# Mutations in a minibinder against a clostridial Spo0A homolog

The target is the stage 0 sporulation protein A homolog from Clostridia.

Target sequence: MTEMAAQTVRILAIDDNPDILYTLEQICRFQGWIPLMANGYDAAMDVIRSQIPDLVLVDYHMPGRDGISTVSELRKILPDVPIVVLTIEESDRVVQRFTEAGADDYALKPIKAIDLISRIKVHLQLAAKRLPDRTPGKDDRAVRSEAAGEGQNDNGEKISRQDVFHEKGISEVTLTKIEKALKGEAAFRDIDEIETATTIKKKTLYRYLQFLLKEGRIEQDYSYGEMGRPRTLYRWKNEH

Starting binder sequence: HSSRRSRRSMSEIEREMEELEQLFLKVPNRMFDMYLEEDGGPEGEEERAELKREQKELVEMLEEFREELEELQQ

The two are predicted to dock like this:
Amino acid sequence: MTEMAAQTVRILAIDDNPDILYTLEQICRFQGWIPLMANGYDAAMDVIRSQIPDLVLVDYHMPGRDGISTVSELRKILPDVPIVVLTIEESDRVVQRFTEAGADDYALKPIKAIDLISRIKVHLQLAAKRLPDRTPGKDDRAVRSEAAGEGQNDNGEKISRQDVFHEKGISEVTLTKIEKALKGEAAFRDIDEIETATTIKKKTLYRYLQFLLKEGRIEQDYSYGEMGRPRTLYRWKNEH
Amino acid sequence: HSSRRSRRSMSEIEREMEELEQLFLKVPNRMFDMYLEEDGGPEGEEERAELKREQKELVEMLEEFREELEELQQ
Repeated sequence: MTEMAAQTVRILAIDDNPDILYTLEQICRFQGWIPLMANGYDAAMDVIRSQIPDLVLVDYHMPGRDGISTVSELRKILPDVPIVVLTIEESDRVVQRFTEAGADDYALKPIKAIDLISRIKVHLQLAAKRLPDRTPGKDDRAVRSEAAGEGQNDNGEKISRQDVFHEKGISEVTLTKIEKALKGEAAFRDIDEIETATTIKKKTLYRYLQFLLKEGRIEQDYSYGEMGRPRTLYRWKNEH
Repeated sequence: HSSRRSRRSMSEIEREMEELEQLFLKVPNRMFDMYLEEDGGPEGEEERAELKREQKELVEMLEEFREELEELQQ
């Protein structure tokens, strides 16, 4: 294709679990992306020899090769393609090693589909901005609106607030503290800024922010960090 | 194609797609959660098979709605 029109996005997913690959395949189809599925590093190389993906998802714990090595080898072949790692590990040291190997982002397991989709969209948008004829404004709206979700989705719920909190391990006190901090600031903020404002640890904040996103009470966006790394941003959603 | 009951507007199709999107997002999450759980034996295998079938069905319905929207926009 002579470039002119936006090409259908190709996502390469590398994971040795066939149920996970199938699920990632359905997520791609759900989004209108072309899924390229590989059950290991060698299969991924076979795919790349015939097609250059627009983004790669790499599972950290594949047998026979650690995730850091896999990212390093992929980066050598795909210098400009975003690489997102799927991992249980969130320590600063592990994240730094992925970044040094060439990963652009990571998604924590257990994977939440909406979070994964949002991260993929952000990196596709960032890659498009580096092209001569990119149109960044259009992708921005799709990533934020679709990812955050409206509040219309699951609103038949008159379960008491306490019952929902107990079922999901949500403390009302902690939730109220986070809500007040988010309502007190109109600007989008990343999780580090929210941690500073609330003195609540990032692991706890992430769980509450995901809960608030699912409830449609906050919205998320993405931006470049100080070092060019994309960051998830959060803001209280105004009610109309 | 006479199986069509009444012509749907773009807003009706979009509303139905939003509902399907909400349902779809819950199914992959359950599959991802089960990956971190221990193998559930025959019951676990059956649940995973059902989740895969449900994902396929929801995606196929969304693809049909997407095609319908494209036809209306022409």

All structures here are modeled rather than measured, and every effect on binding is a prediction drawn from them.

1. The first candidate carries Lys52Met. In the starting binder, the initial parent, Lys52 of helix 2 forms a salt bridge with target Asp19 and lies against target Tyr22. According to the prediction, the variant binds far worse than the parent, and it is dropped. Methionine touches both residues but cannot pair with the aspartate's charge, which probably explains the loss.

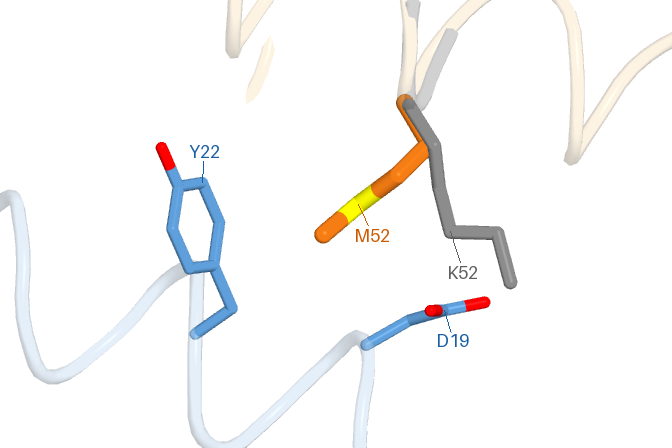
Lys52Met beside target Asp19 and Tyr22, with the old side chain gray, the new one orange and target residues blue. Dashes in these pictures mark polar contacts in a single prediction; the text follows the consensus of the predictions, so the two can differ.

2. Leu25Val/Lys52Arg changes the same lysine and a helix 1 leucine that grazes target Phe30, Ala113, Ile114 and Ile117. In the model, the variant performs on par with the parent, which is retained. Arginine keeps the salt bridge to target Asp19 and the contact with Tyr22, suggesting that either positive side chain serves.

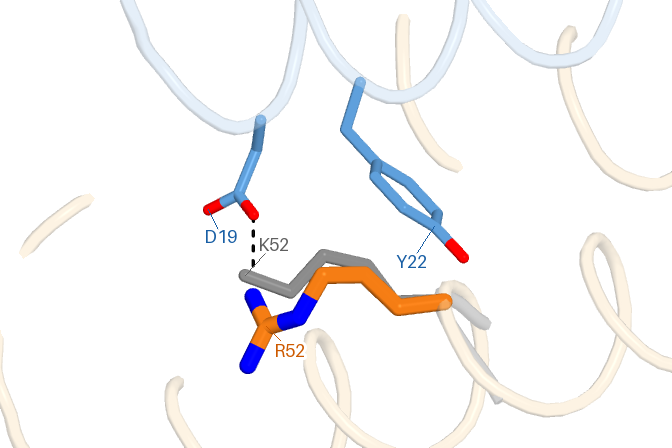
Lys52Arg beside target Asp19 and Tyr22.

3. Leu25Asn/Tyr35Asn/Glu63Lys alters that leucine, a tyrosine resting on target Asn17, Ile20, His61 and Lys109, and a glutamate paired with target Arg29. With these mutations, the binder is predicted to hold the target far less firmly, and none is kept. No reliable pose emerges, so contacts offer no explanation, though lost packing and repulsion from Arg29 are both plausible.

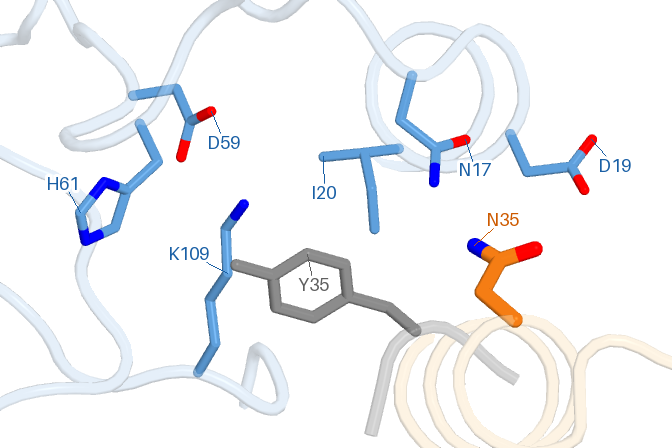
Tyr35Asn among target Asn17, Asp19, Ile20, Asp59, His61 and Lys109.

4. Gly40Asp/Gly41Ser replaces two glycines in the loop between the binder's helices, neither in lasting contact with the target. The variant is predicted to bind better and becomes the parent. The pose shifts, but the new residues also lack stable contacts. Replacing flexible glycines may restrain the loop, although the interface itself gives no reason for the gain.

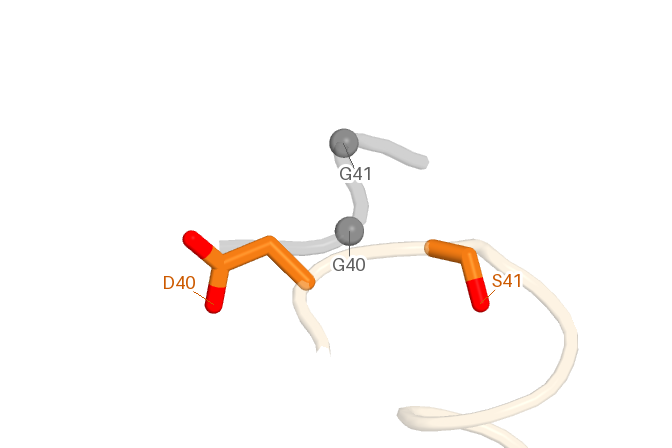
Gly40Asp/Gly41Ser, with no target residue near enough to draw.

5. Phe24Pro/Glu63Trp replaces a helix 1 ring that sits against target Gln26, Ile27 and Phe30, along with the partner of target Arg29. Against the target, the modeled variant performs far worse than the parent and is discarded. It cannot be placed with confidence. Proline removes the ring and tends to break helices, but the bulky tryptophan could also be responsible.

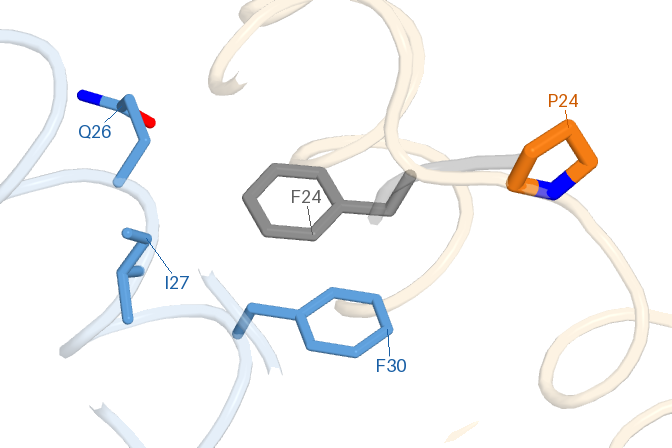
Phe24Pro beside target Gln26, Ile27 and Phe30.

6. The next candidate is Leu36Ile/Arg66Lys/Glu70Lys. Binder Leu36 touches target Lys109 and Pro110, Arg66 hydrogen-bonds to the target backbone at Arg29 and Phe30, and Glu70 has no regular partner. The binder is expected to hold the target about as firmly as before, so the parent stands. Ile36 adds contact with target Ile88, while Lys66 loses the hydrogen bonds; these effects may be small or may cancel.

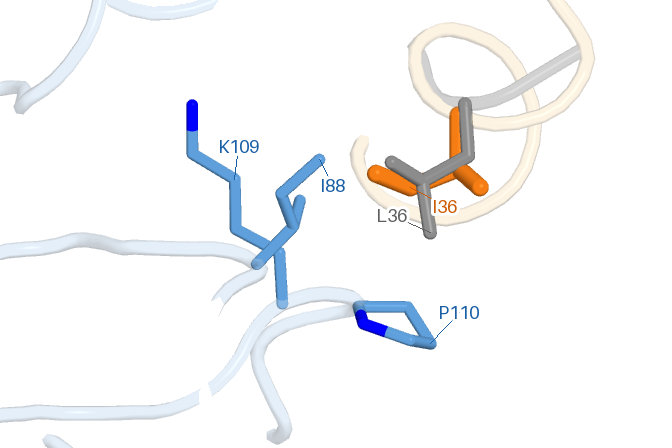
Leu36Ile beside target Ile88, Lys109 and Pro110.

7. Tyr35Glu replaces the helix 1 tyrosine, now lying against target Asn17, Ile20 and Lys109. According to the prediction, this variant binds better than the parent, and it is carried forward. Glu35 still touches target Ile20 and gains a salt bridge with Lys109. That pairing apparently outweighs the nearby negative charges of target Asp15 and Asp59.

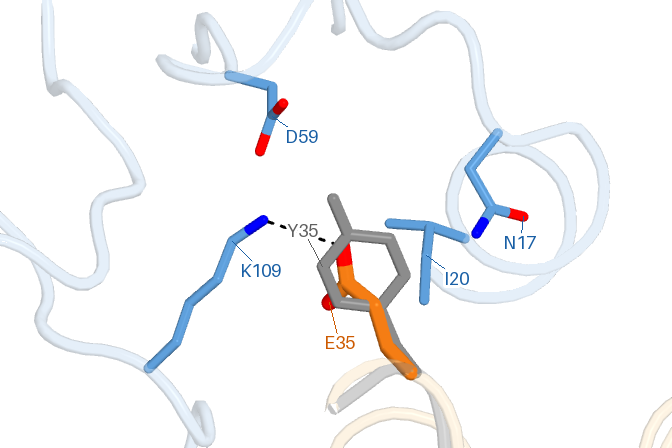
Tyr35Glu among target Asn17, Ile20, Asp59 and Lys109.

8. Glu19Tyr/Lys26Glu/Arg48Glu changes three charged residues. Binder Glu19 pairs with target Lys180 and binder Arg48 with target Asp19, while Lys26 has no stable contact. The variant's computed performance is worse than the parent's, and it is set aside. Tyr19 meets target Ile191 and Tyr206 in a shifted pose, and Glu48 sits near the like charge of target Asp19. The lost salt bridges and this repulsion are likely causes but cannot be separated.

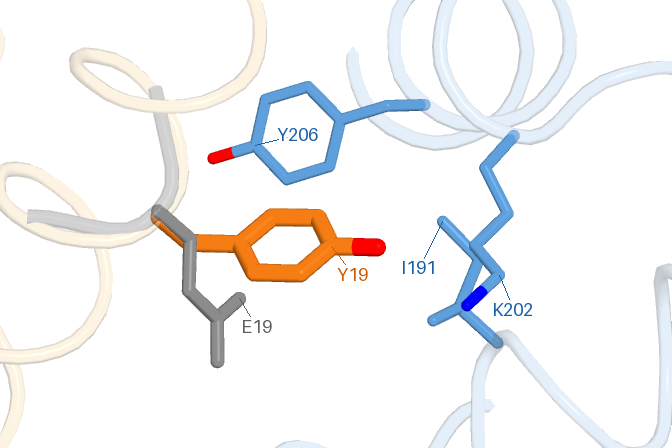
Glu19Tyr beside target Ile191, Lys202 and Tyr206.

9. Gln22Glu/Leu23Val alters neighbors in helix 1, of which only Leu23 steadily touches the target, at Val173. With this pair, the modeled binder holds the target about as firmly, and the parent is unchanged. Val23 loses that contact while binder Leu25 gains one with target Ile114, so the Val173 contact seems dispensable or easily offset.

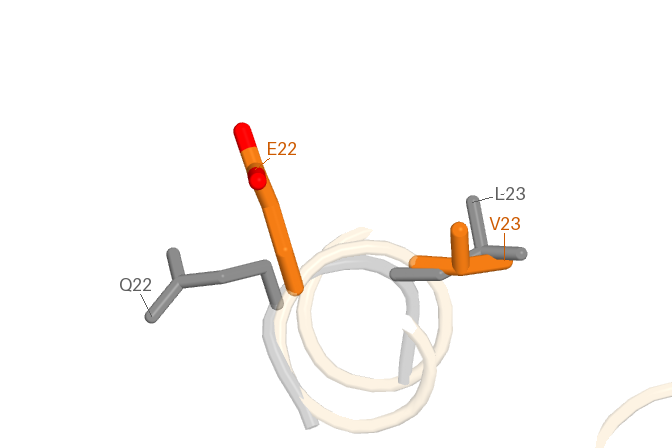
Gln22Glu/Leu23Val, with no target residue near enough to draw.

10. Phe32Tyr/Glu50Thr adds a hydroxyl to a ring surrounded by target Ile20, Thr23, Leu24, Ile27 and Ile111, and replaces a glutamate with no lasting contact. The variant is predicted to bind far worse than the parent and is rejected. No dependable pose is found. Burying a polar hydroxyl in this largely hydrophobic pocket is a likely cost, though Glu50Thr may contribute.

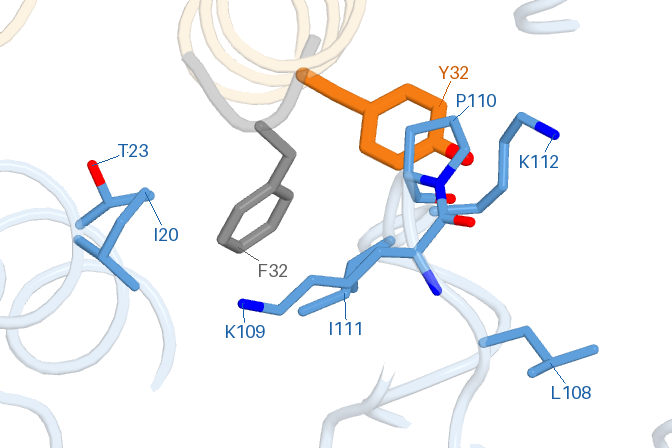
Phe32Tyr beside target Ile20, Thr23 and Leu108 through Lys112.

11. In Val27Ile/Arg30Tyr/Lys52Phe, the original valine only brushes target Val173, the arginine has no steady partner, and the lysine engages target Asp19 and Tyr22. In the model, the variant performs far worse than the parent, which remains. Phe52 touches Asp19 and Tyr22 without a salt bridge, and the other new residues make no stable contact. The resemblance to Lys52Met points to the missing charge.

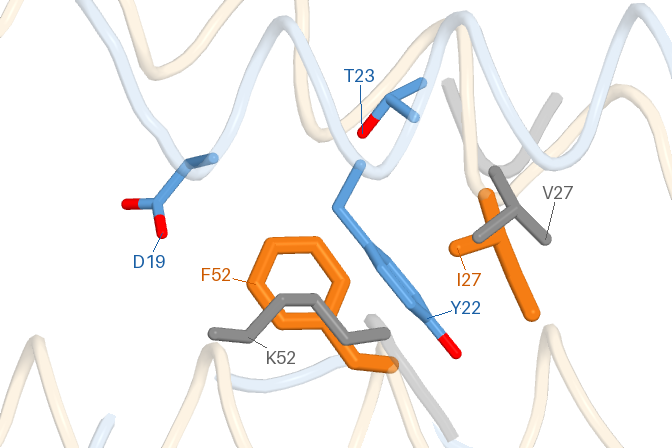
Val27Ile/Lys52Phe with target Asp19, Tyr22 and Thr23.

12. Leu36Met/Glu38Gly changes the leucine on target Lys109 and Pro110 and a loop glutamate that lacks a regular partner. The binder is predicted to hold the target more firmly, and both mutations enter the parent. Met36 also reaches target Ile88, and its backbone hydrogen-bonds to target Arg207 and Tyr208. Gly38 bonds backbone to backbone with target Lys201, while binder Glu37, Asp39 and Asp40 engage target Thr174, Lys177 and Thr199, respectively. Since Ile36 reached Ile88 in candidate 6 without a net gain, the new bonds around the loop may matter more, but neither mutation can be credited alone.

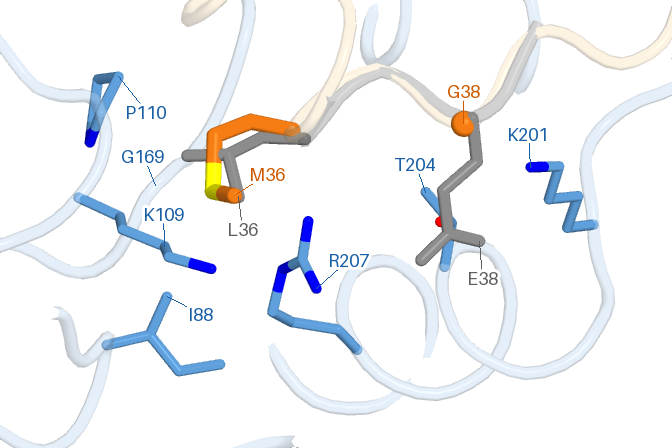
Leu36Met/Glu38Gly among target Ile88, Lys109, Pro110, Gly169, Lys201, Thr204 and Arg207.

13. Asn29Asp/Glu63Ile replaces an asparagine that touches target Lys112 and hydrogen-bonds to the Ala113 backbone, plus the glutamate paired with target Arg29. According to the prediction, the variant binds much like the parent, and it is not adopted. Binder Asp29 preserves both contacts, whereas Ile63 scarcely reaches target Arg29. That salt bridge therefore appears nonessential, unless the aspartate compensates.

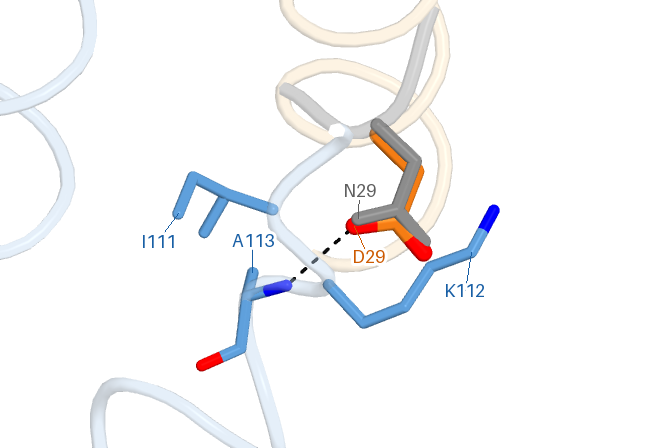
Asn29Asp beside target Ile111, Lys112 and Ala113.

14. Glu63Trp, now on its own, replaces the same helix 2 partner of target Arg29. Against the target, the variant is computed to perform far worse than the parent and is dropped. It yields no trustworthy pose. Because isoleucine is tolerated here, tryptophan's bulk is a likelier cause than the lost charge. The result of candidate 5 thus cannot be assigned to proline alone.

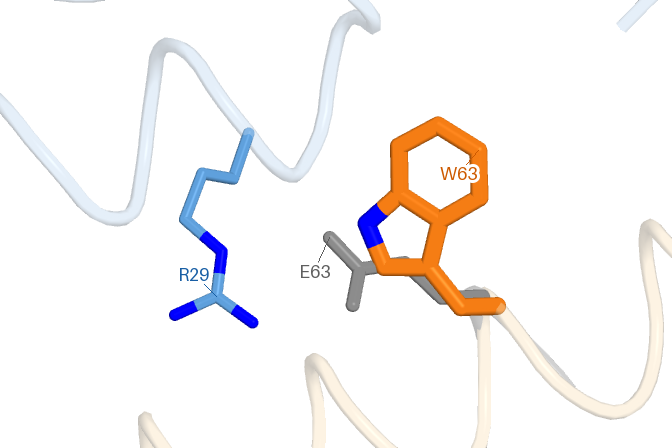
Glu63Trp beside target Arg29.

15. Glu60Asp shortens a helix 2 side chain that skims target Arg29. With this mutation, the binder is expected to hold the target about as firmly, and the parent is retained. Asp60 forms a salt bridge with Arg29, which may add little because water competes for charges at a protein's surface.

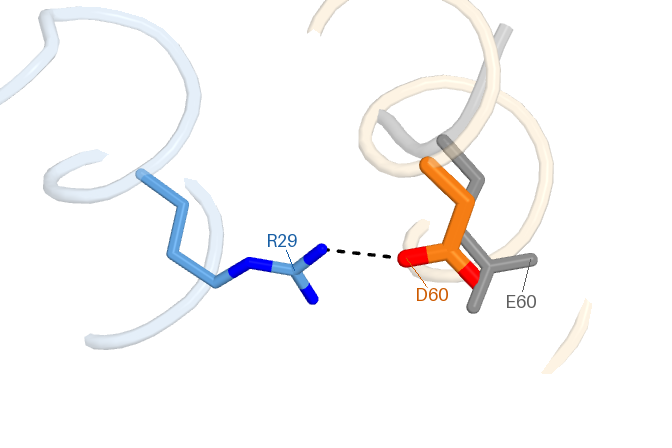
Glu60Asp beside target Arg29.

16. Pro28Thr/Glu60Asp/Glu70Ala replaces a helix 1 proline lying on target Thr23, Ile27 and Ala113, and two glutamates in glancing contact with target Arg29 and Met1, respectively. The variant is predicted to bind better and becomes the parent. Thr28 keeps the Ile27 and Ala113 contacts, while Asp60 and Ala70 have no stable partners. The contacts do not clearly explain the gain. Glu60Asp alone is neutral, and removing proline may steady the helix, but that change is not isolated.

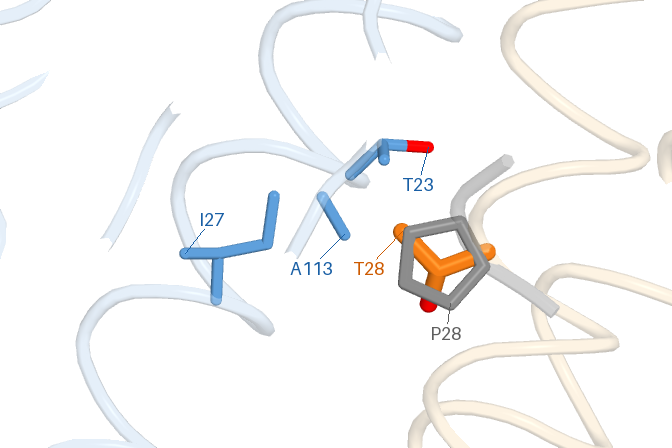
Pro28Thr beside target Thr23, Ile27 and Ala113.

17. Phe24Leu/Arg48Glu changes the ring on target Gln26, Ile27 and Phe30 and the arginine that pairs with target Asp19 near Lys201. The modeled variant performs far worse than the parent and is discarded. Without a credible pose, the cause is uncertain. Reduced packing could contribute, as could the charge reversal shared with candidate 8.

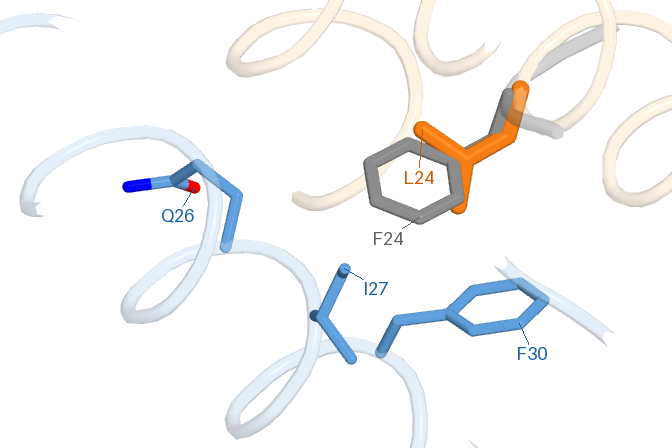
Phe24Leu beside target Gln26, Ile27 and Phe30.

The best design overall is candidate 16, which is predicted to bind far better than the starting binder and has a confidently modeled interface. It carries Pro28Thr/Tyr35Glu/Leu36Met/Glu38Gly/Gly40Asp/Gly41Ser/Glu60Asp/Glu70Ala.

Final binder sequence: HSSRRSRRSMSEIEREMEELEQLFLKVTNRMFDMEMEGDDSPEGEEERAELKREQKELVDMLEEFREELAELQQ

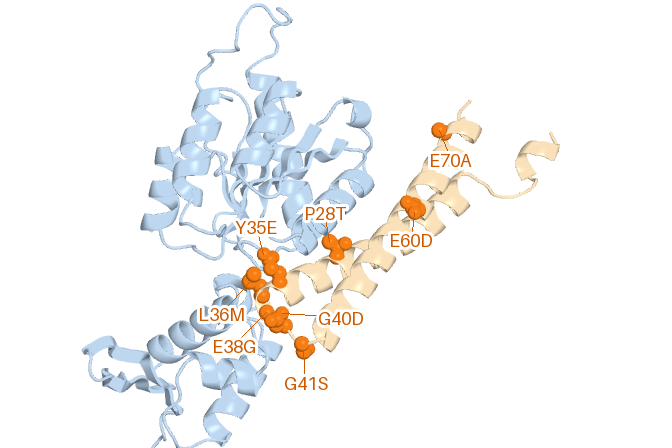
The final complex, with the target pale blue, the binder pale orange and side chains that differ from the start as orange spheres.

The predictions favor a binder with a hydrophobic center on helix 1, where Phe24 lies on target Ile27 and Phe30, and Phe32 sits among target Ile20, Thr23, Ile27 and Ile111. Both rings seem best kept, although each is changed only alongside another mutation. Around this center, the predictions favor complementary charges: lysine or arginine at binder position 52, and probably arginine at 48, for target Asp19, and glutamate at 35 for target Lys109.

Grouped mutations also support threonine at binder position 28, methionine at 36, and a loop with Gly38, Asp40 and Ser41 whose backbone bonds to target Thr199 and Lys201. Salt bridges to target Arg29 appear to matter little. The predictions disfavor uncharged hydrophobic residues at 52 and tryptophan at 63 and, less certainly, an acid at 48, a hydroxyl on the ring at 32 and loss of the ring at 24.